# A Nanobody Interface on an Acyl Carrier Protein

A glutamate marked this site on the acyl carrier protein from Saccharothrix, projecting from a helix to meet two of the nanobody's binding loops at once. The binder was a single antibody domain (VHH) of 125 residues.

Target sequence: MSVEIVNAISTVIRELIPEYEGDIDLSSNFEEMGVDSLSRVDLVVALEREFSVTIPDSVLAELTTVGDLVAFVESAETAGSVAR

Starting binder: QVQLVESGGGLVQAGGSLRLACIASGRISDDYDMAWFRQAPGKEREFVAAIKLSINLPYYGESVKGRFTISRDNAKNTVYLQMNRLKPEDTAVYFCAAARKGYDSVYLPENWSFWGQGTQVTVSS

All structures and binding effects described here were inferred by computation, and none was observed experimentally. Residues are numbered sequentially along each chain, without an antibody numbering scheme.

That glutamate, target E62, initially formed a hydrogen bond with binder S54 in CDR2 and a salt bridge with binder K101 in CDR3. The rest of CDR2 lay against the target's helices, at V59, D68, A71 and F72, while CDR3 reached loop residues L26, S27 and T64 and helical G67. Each step changed the current lead, the best design so far, and was judged against it.

## Target S27 and the helical face

Benchmarked against the starting design, the S105N variant ranked lower for predicted binding. Binder S105 had hydrogen-bonded to target S27, whereas the longer asparagine only rested against it. The lost bond may explain the cost in this setting.

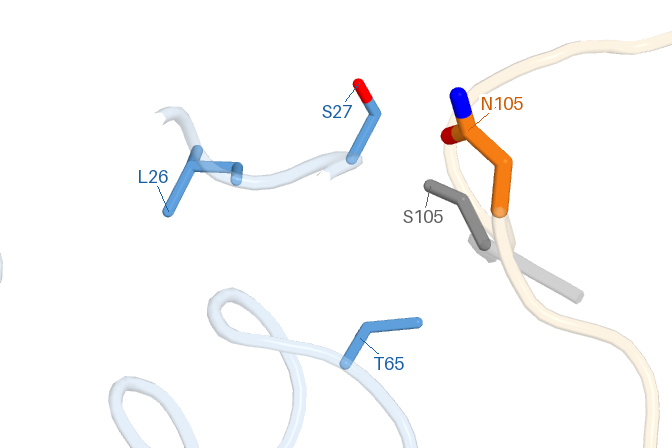
S105N near target L26, S27 and T65, with the old side chain gray, the new one orange and target residues blue. Only one of the repeated predictions is pictured each time, with dashes for its possible hydrogen bonds; only those that persist from model to model count as bonds in the text.

Introduced together, K52Y, Y59L and L108I were a large setback for predicted binding. Binder Y59 had lain against target D68 and A71 and donated a hydrogen bond to D68, which leucine cannot do. Binder K52 and L108 had only grazed the target. The variant could not be placed reliably, so the cause remained unassigned.

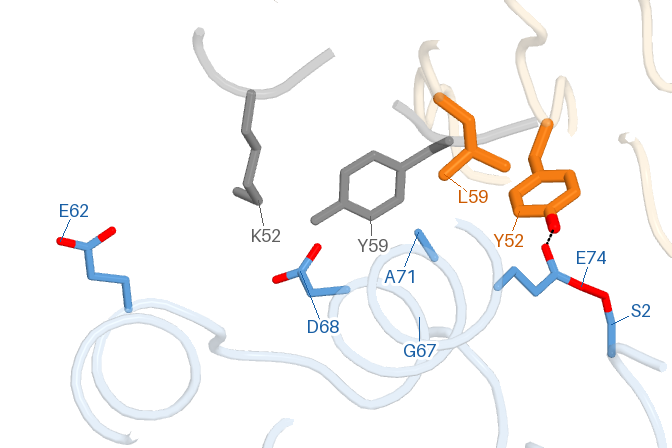
Y59L and K52Y, with target residues including E62, G67, D68 and A71.

The S54T, Y59F and Y107L variant probably bound far worse, according to the modelling, and also lacked a dependable pose. Threonine added a methyl beside target E62, phenylalanine lacked the hydroxyl that had met D68, and leucine replaced a tyrosine that had covered L26 and G67 and bonded to the G67 backbone. Any of these could have contributed.

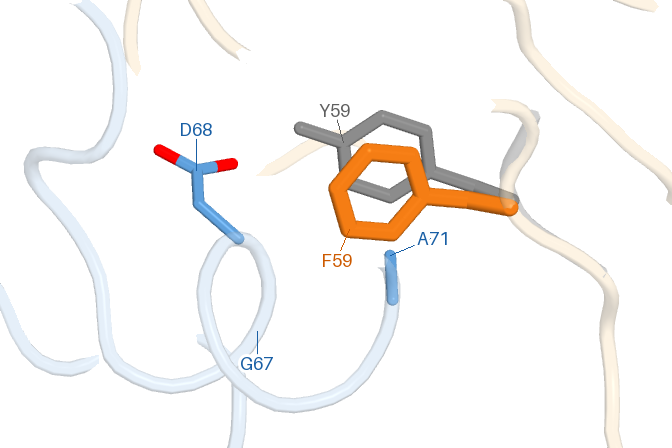
Y59F laid onto the earlier pose, beside target G67, D68 and A71.

## CDR3 and the target's loops

The A99R variant was predicted to bind the target better and became the current lead. Neither alanine nor arginine made lasting contact with the target, so the contacts did not explain the gain. An effect on CDR3's shape, or distant attraction to this acidic target, was conceivable.

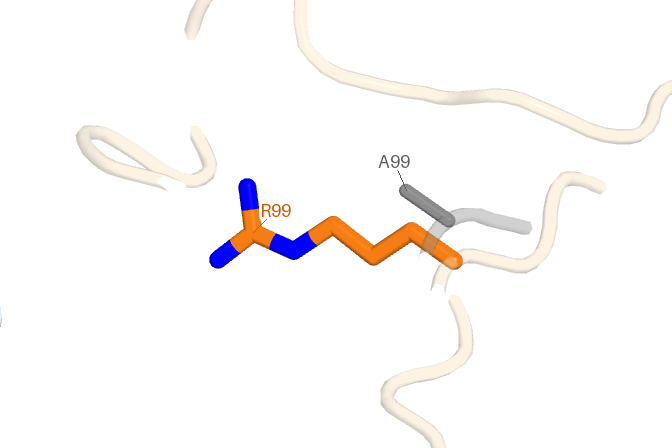
A99R, with no target residue close enough to be drawn.

Y103G, D104N and S113A left the nanobody a stronger binder in the predictions, and all were carried forward. Binder D104 had only brushed target T65, but N104 hydrogen-bonded to N29 and E32. An amide can donate a hydrogen bond to a glutamate that an aspartate would repel, making this a plausible, though not isolated, source of the gain. Binder position 103, by now only skimming target T64, did so as either residue, and 113 stayed out of contact.

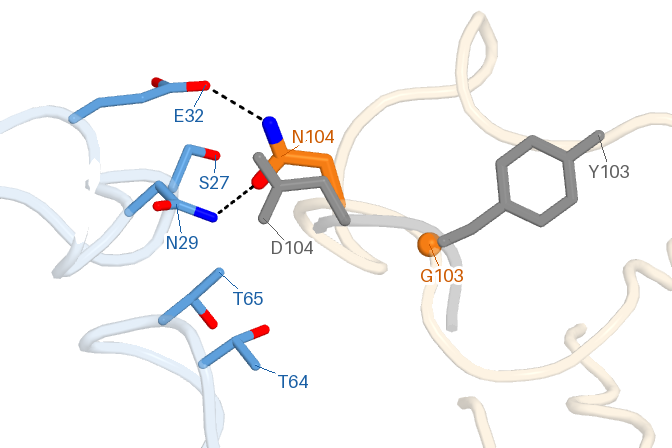
D104N and Y103G, with target S27, N29, E32, T64 and T65.

Set against the current lead, the Y107I variant ranked far lower for computed binding. The tyrosine had covered target L26 and G67, whereas isoleucine held no lasting contact, and binder S105 lost its bond to S27. A new salt bridge from binder K52 to D68 and a backbone bond from G103 to T64 did not compensate. Glycine leaves the helix surface open, and a broad ring probably covered it better than a short, branched chain could.

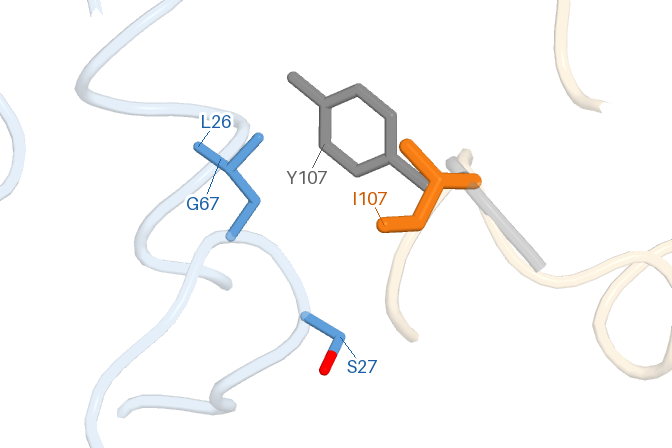
Y107I beside target L26, S27 and G67.

L108R was a neutral change for predicted binding and was not retained. Leucine had leaned on target S27, and arginine hydrogen-bonded to it instead, apparently an even exchange.

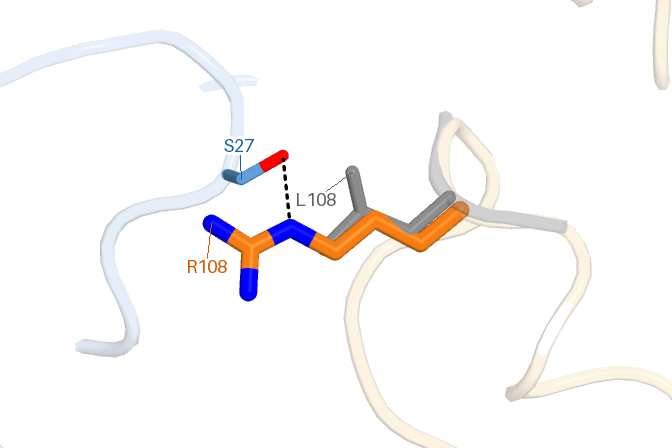
L108R beside target S27.

The P58K, G103L and L108D variant was expected to bind far worse. Binder L103 settled against target T64 and made a backbone hydrogen bond to it, but neighbouring N104 lost its bond to N29, and D108 withdrew from S27. Position 58 stayed marginal, near target A71. The closer fit at T64 did not offset the combined costs.

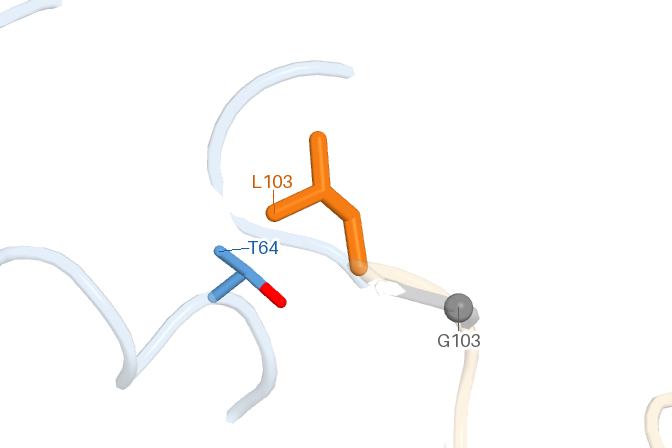
G103L beside target T64.

With K52P, N104S and Y107N, the binder was predicted to bind far worse, and no trustworthy complex emerged. Serine shortened the side chain that had reached target N29 and E32, asparagine removed the ring over L26 and G67, and proline constrained the CDR2 backbone. Their effects could not be separated.

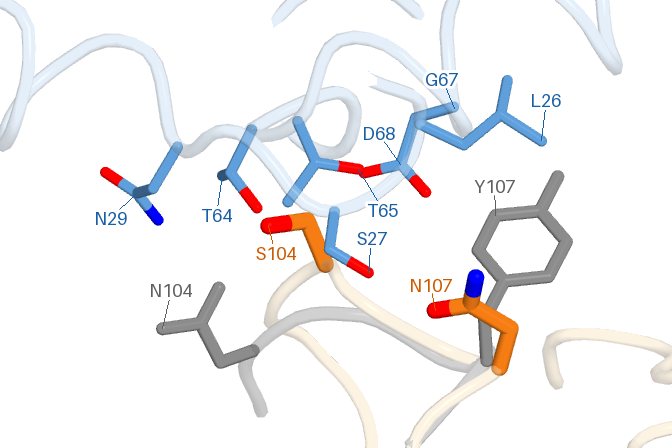
N104S and Y107N laid onto the earlier pose, with target residues including L26, N29 and G67.

## CDR2 and CDR3 across the site

I55Y, N104S and Y107L left a much weaker binder in the computation, again with its position unresolved. Binder I55 had fitted against target V59 and E62, where tyrosine may have been too bulky. However, the variant also gave up both the amide at 104 and the ring at 107.

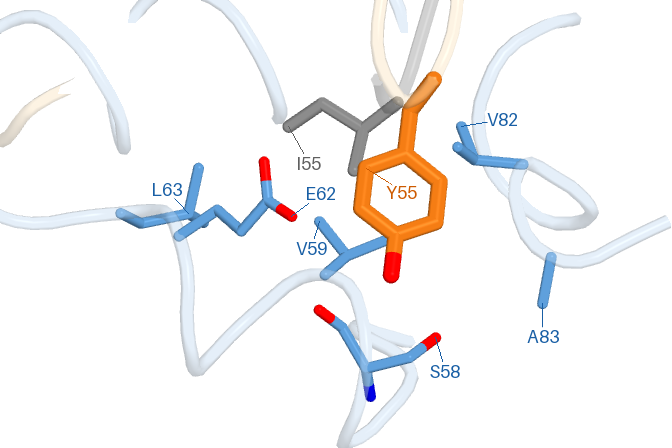
I55Y laid onto the earlier pose, with target residues including V59, E62 and L63.

Compared with the current lead, the K52N, Y107P and L108F variant ranked far lower for predicted binding. With no reliable pose, only the chemistry offered clues: the change at 52 removed a positive charge near target E62 and D68, proline replaced the ring over L26 and G67, and phenylalanine added bulk beside S27.

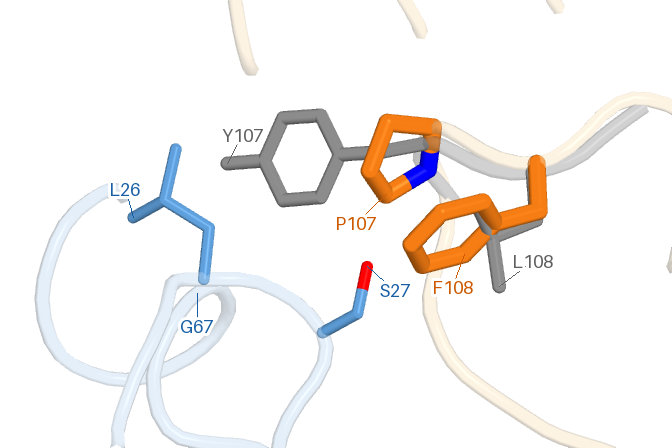
Y107P and L108F laid onto the earlier pose, beside target L26, S27 and G67.

Together, K52Y, G103N and L108Y were a major setback for modelled binding, and the complex was again uncertain. Binder Y107 was untouched, so other changes could also undo the interface. Losing the lysine near target E62 and D68, or the glycine's flexibility beside T64, may have mattered, as may the larger ring near S27.

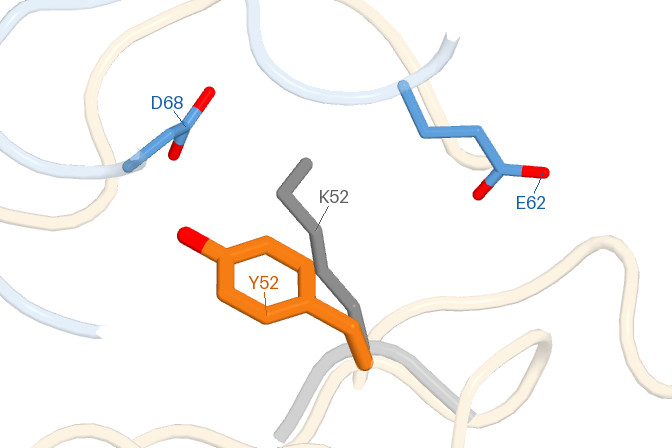
K52Y laid onto the earlier pose, beside target E62 and D68.

The G103D, L108D and A113D variant probably bound worse, on the computed evidence. Like leucine earlier, binder D103 contacted target T64 and made a backbone bond to it while N104 lost N29. Binder D108 left S27, and 113 remained away from the target. The added negative charge may also have been unfavourable against an acidic protein.

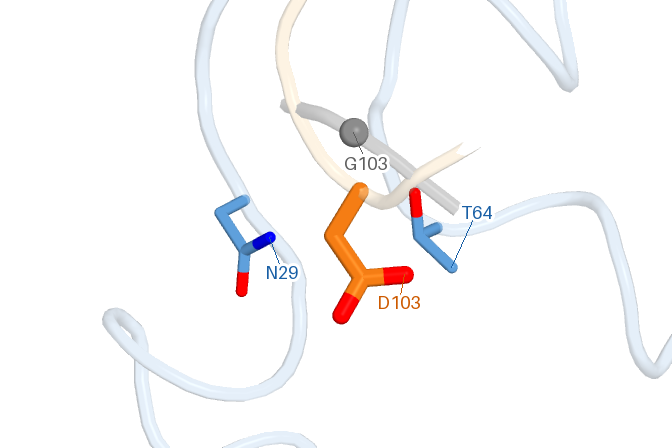
G103D with target N29 and T64.

The L57K, S105R and L108P variant was predicted to bind far worse and had no credible placement. Binder L57 had rested on target A71 and F72, a nonpolar patch poorly suited to lysine. Arginine and proline simultaneously replaced the binder residues touching S27, so no single change could be blamed.

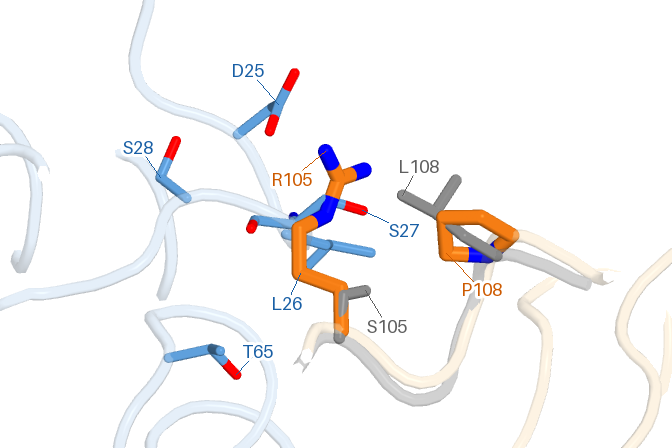
S105R and L108P laid onto the earlier pose, with target residues including L26, S27 and T65.

K52H, S54T and I55L left the nanobody a far weaker binder by prediction, its pose undetermined. Although modest individually, all lay around target E62. Histidine is shorter than lysine and mostly uncharged, threonine added bulk at the hydrogen bond to E62, and leucine moved the branch facing V59. Together they may have disturbed a close fit.

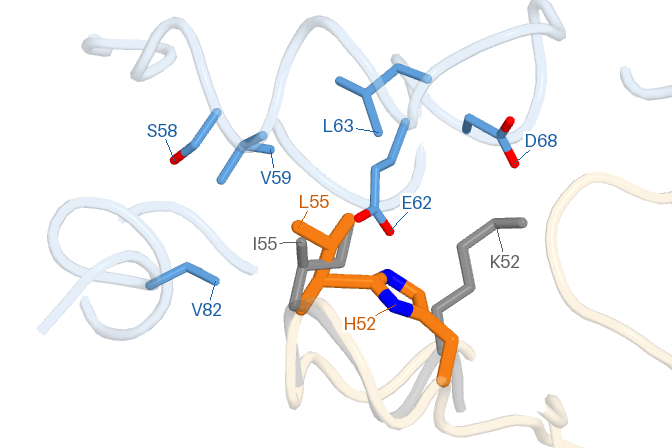
I55L and K52H laid onto the earlier pose, with target residues including V59, E62 and D68.

Benchmarked against the current lead, the Y59M, S105N and L108D variant ranked higher for predicted binding, and all three changes were kept. Binder M59 gave up tyrosine's hydrogen bond to target D68 but lay across G67, D68 and A71. Binder K52 now pressed against D68 and formed a salt bridge with it, and K101 drew against E62. The flexible methionine may have let the lysine take over at D68.

Meanwhile, binder N105 touched S27 without a hydrogen bond, and D108 lost contact. S105N had been unfavourable alone and L108D had appeared in poorer variants, which suggested methionine as the source of the gain, although it was never tested alone. Binder N104 kept its bond to N29 despite D108, hinting that the earlier losses arose from replacing G103.

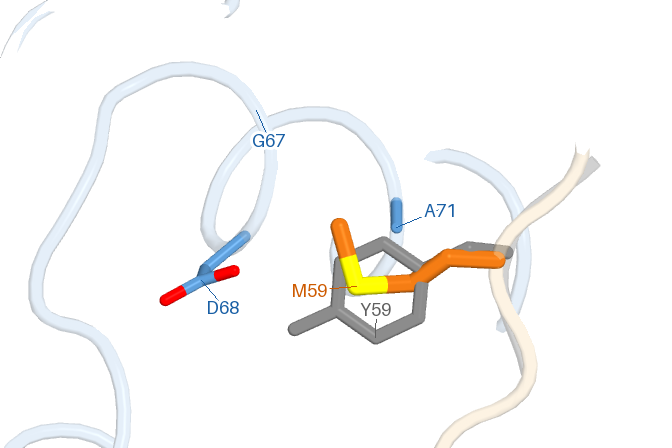
Y59M beside target G67, D68 and A71.

## The assembled interface

That variant was the best overall, combining Y59M, A99R, Y103G, D104N, S105N, L108D and S113A. Its predicted binding was far better than the starting design's, and its interface was modelled with confidence.

Final binder: QVQLVESGGGLVQAGGSLRLACIASGRISDDYDMAWFRQAPGKEREFVAAIKLSINLPMYGESVKGRFTISRDNAKNTVYLQMNRLKPEDTAVYFCAARRKGGNNVYDPENWAFWGQGTQVTVSS

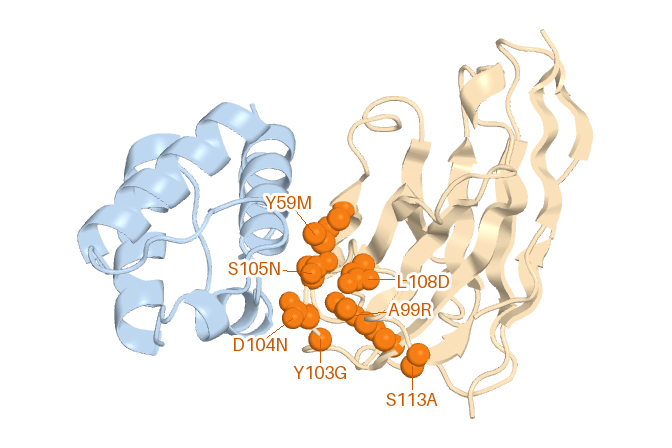
The final complex, with the target pale blue, the binder pale orange and side chains that differ from the start as orange spheres.

The predictions favoured a binder that met the target's acids with positive or hydrogen-bonding side chains: K101 and S54 at target E62, K52 at D68, framework K65 at E74, and N104 at E32 and N29. They favoured nonpolar cover on the helices, with binder I55 at V59, L57 at A71 and F72, and flexible M59 along G67, D68 and A71. Arginine at binder 99 helped without lasting contact, and glycine sufficed at 103, where the backbone bonded to target T64.

The clearest preference was for binder Y107 over target L26 and G67. Every variant lacking that ring was predicted to bind far worse, although only isoleucine was tried alone. The predictions also argued against replacing K52, shortening N104 or enlarging G103, on evidence drawn entirely from combined changes. Binder positions 105 and 108, beside target S27, tolerated some substitution, depending on the changes that accompanied it.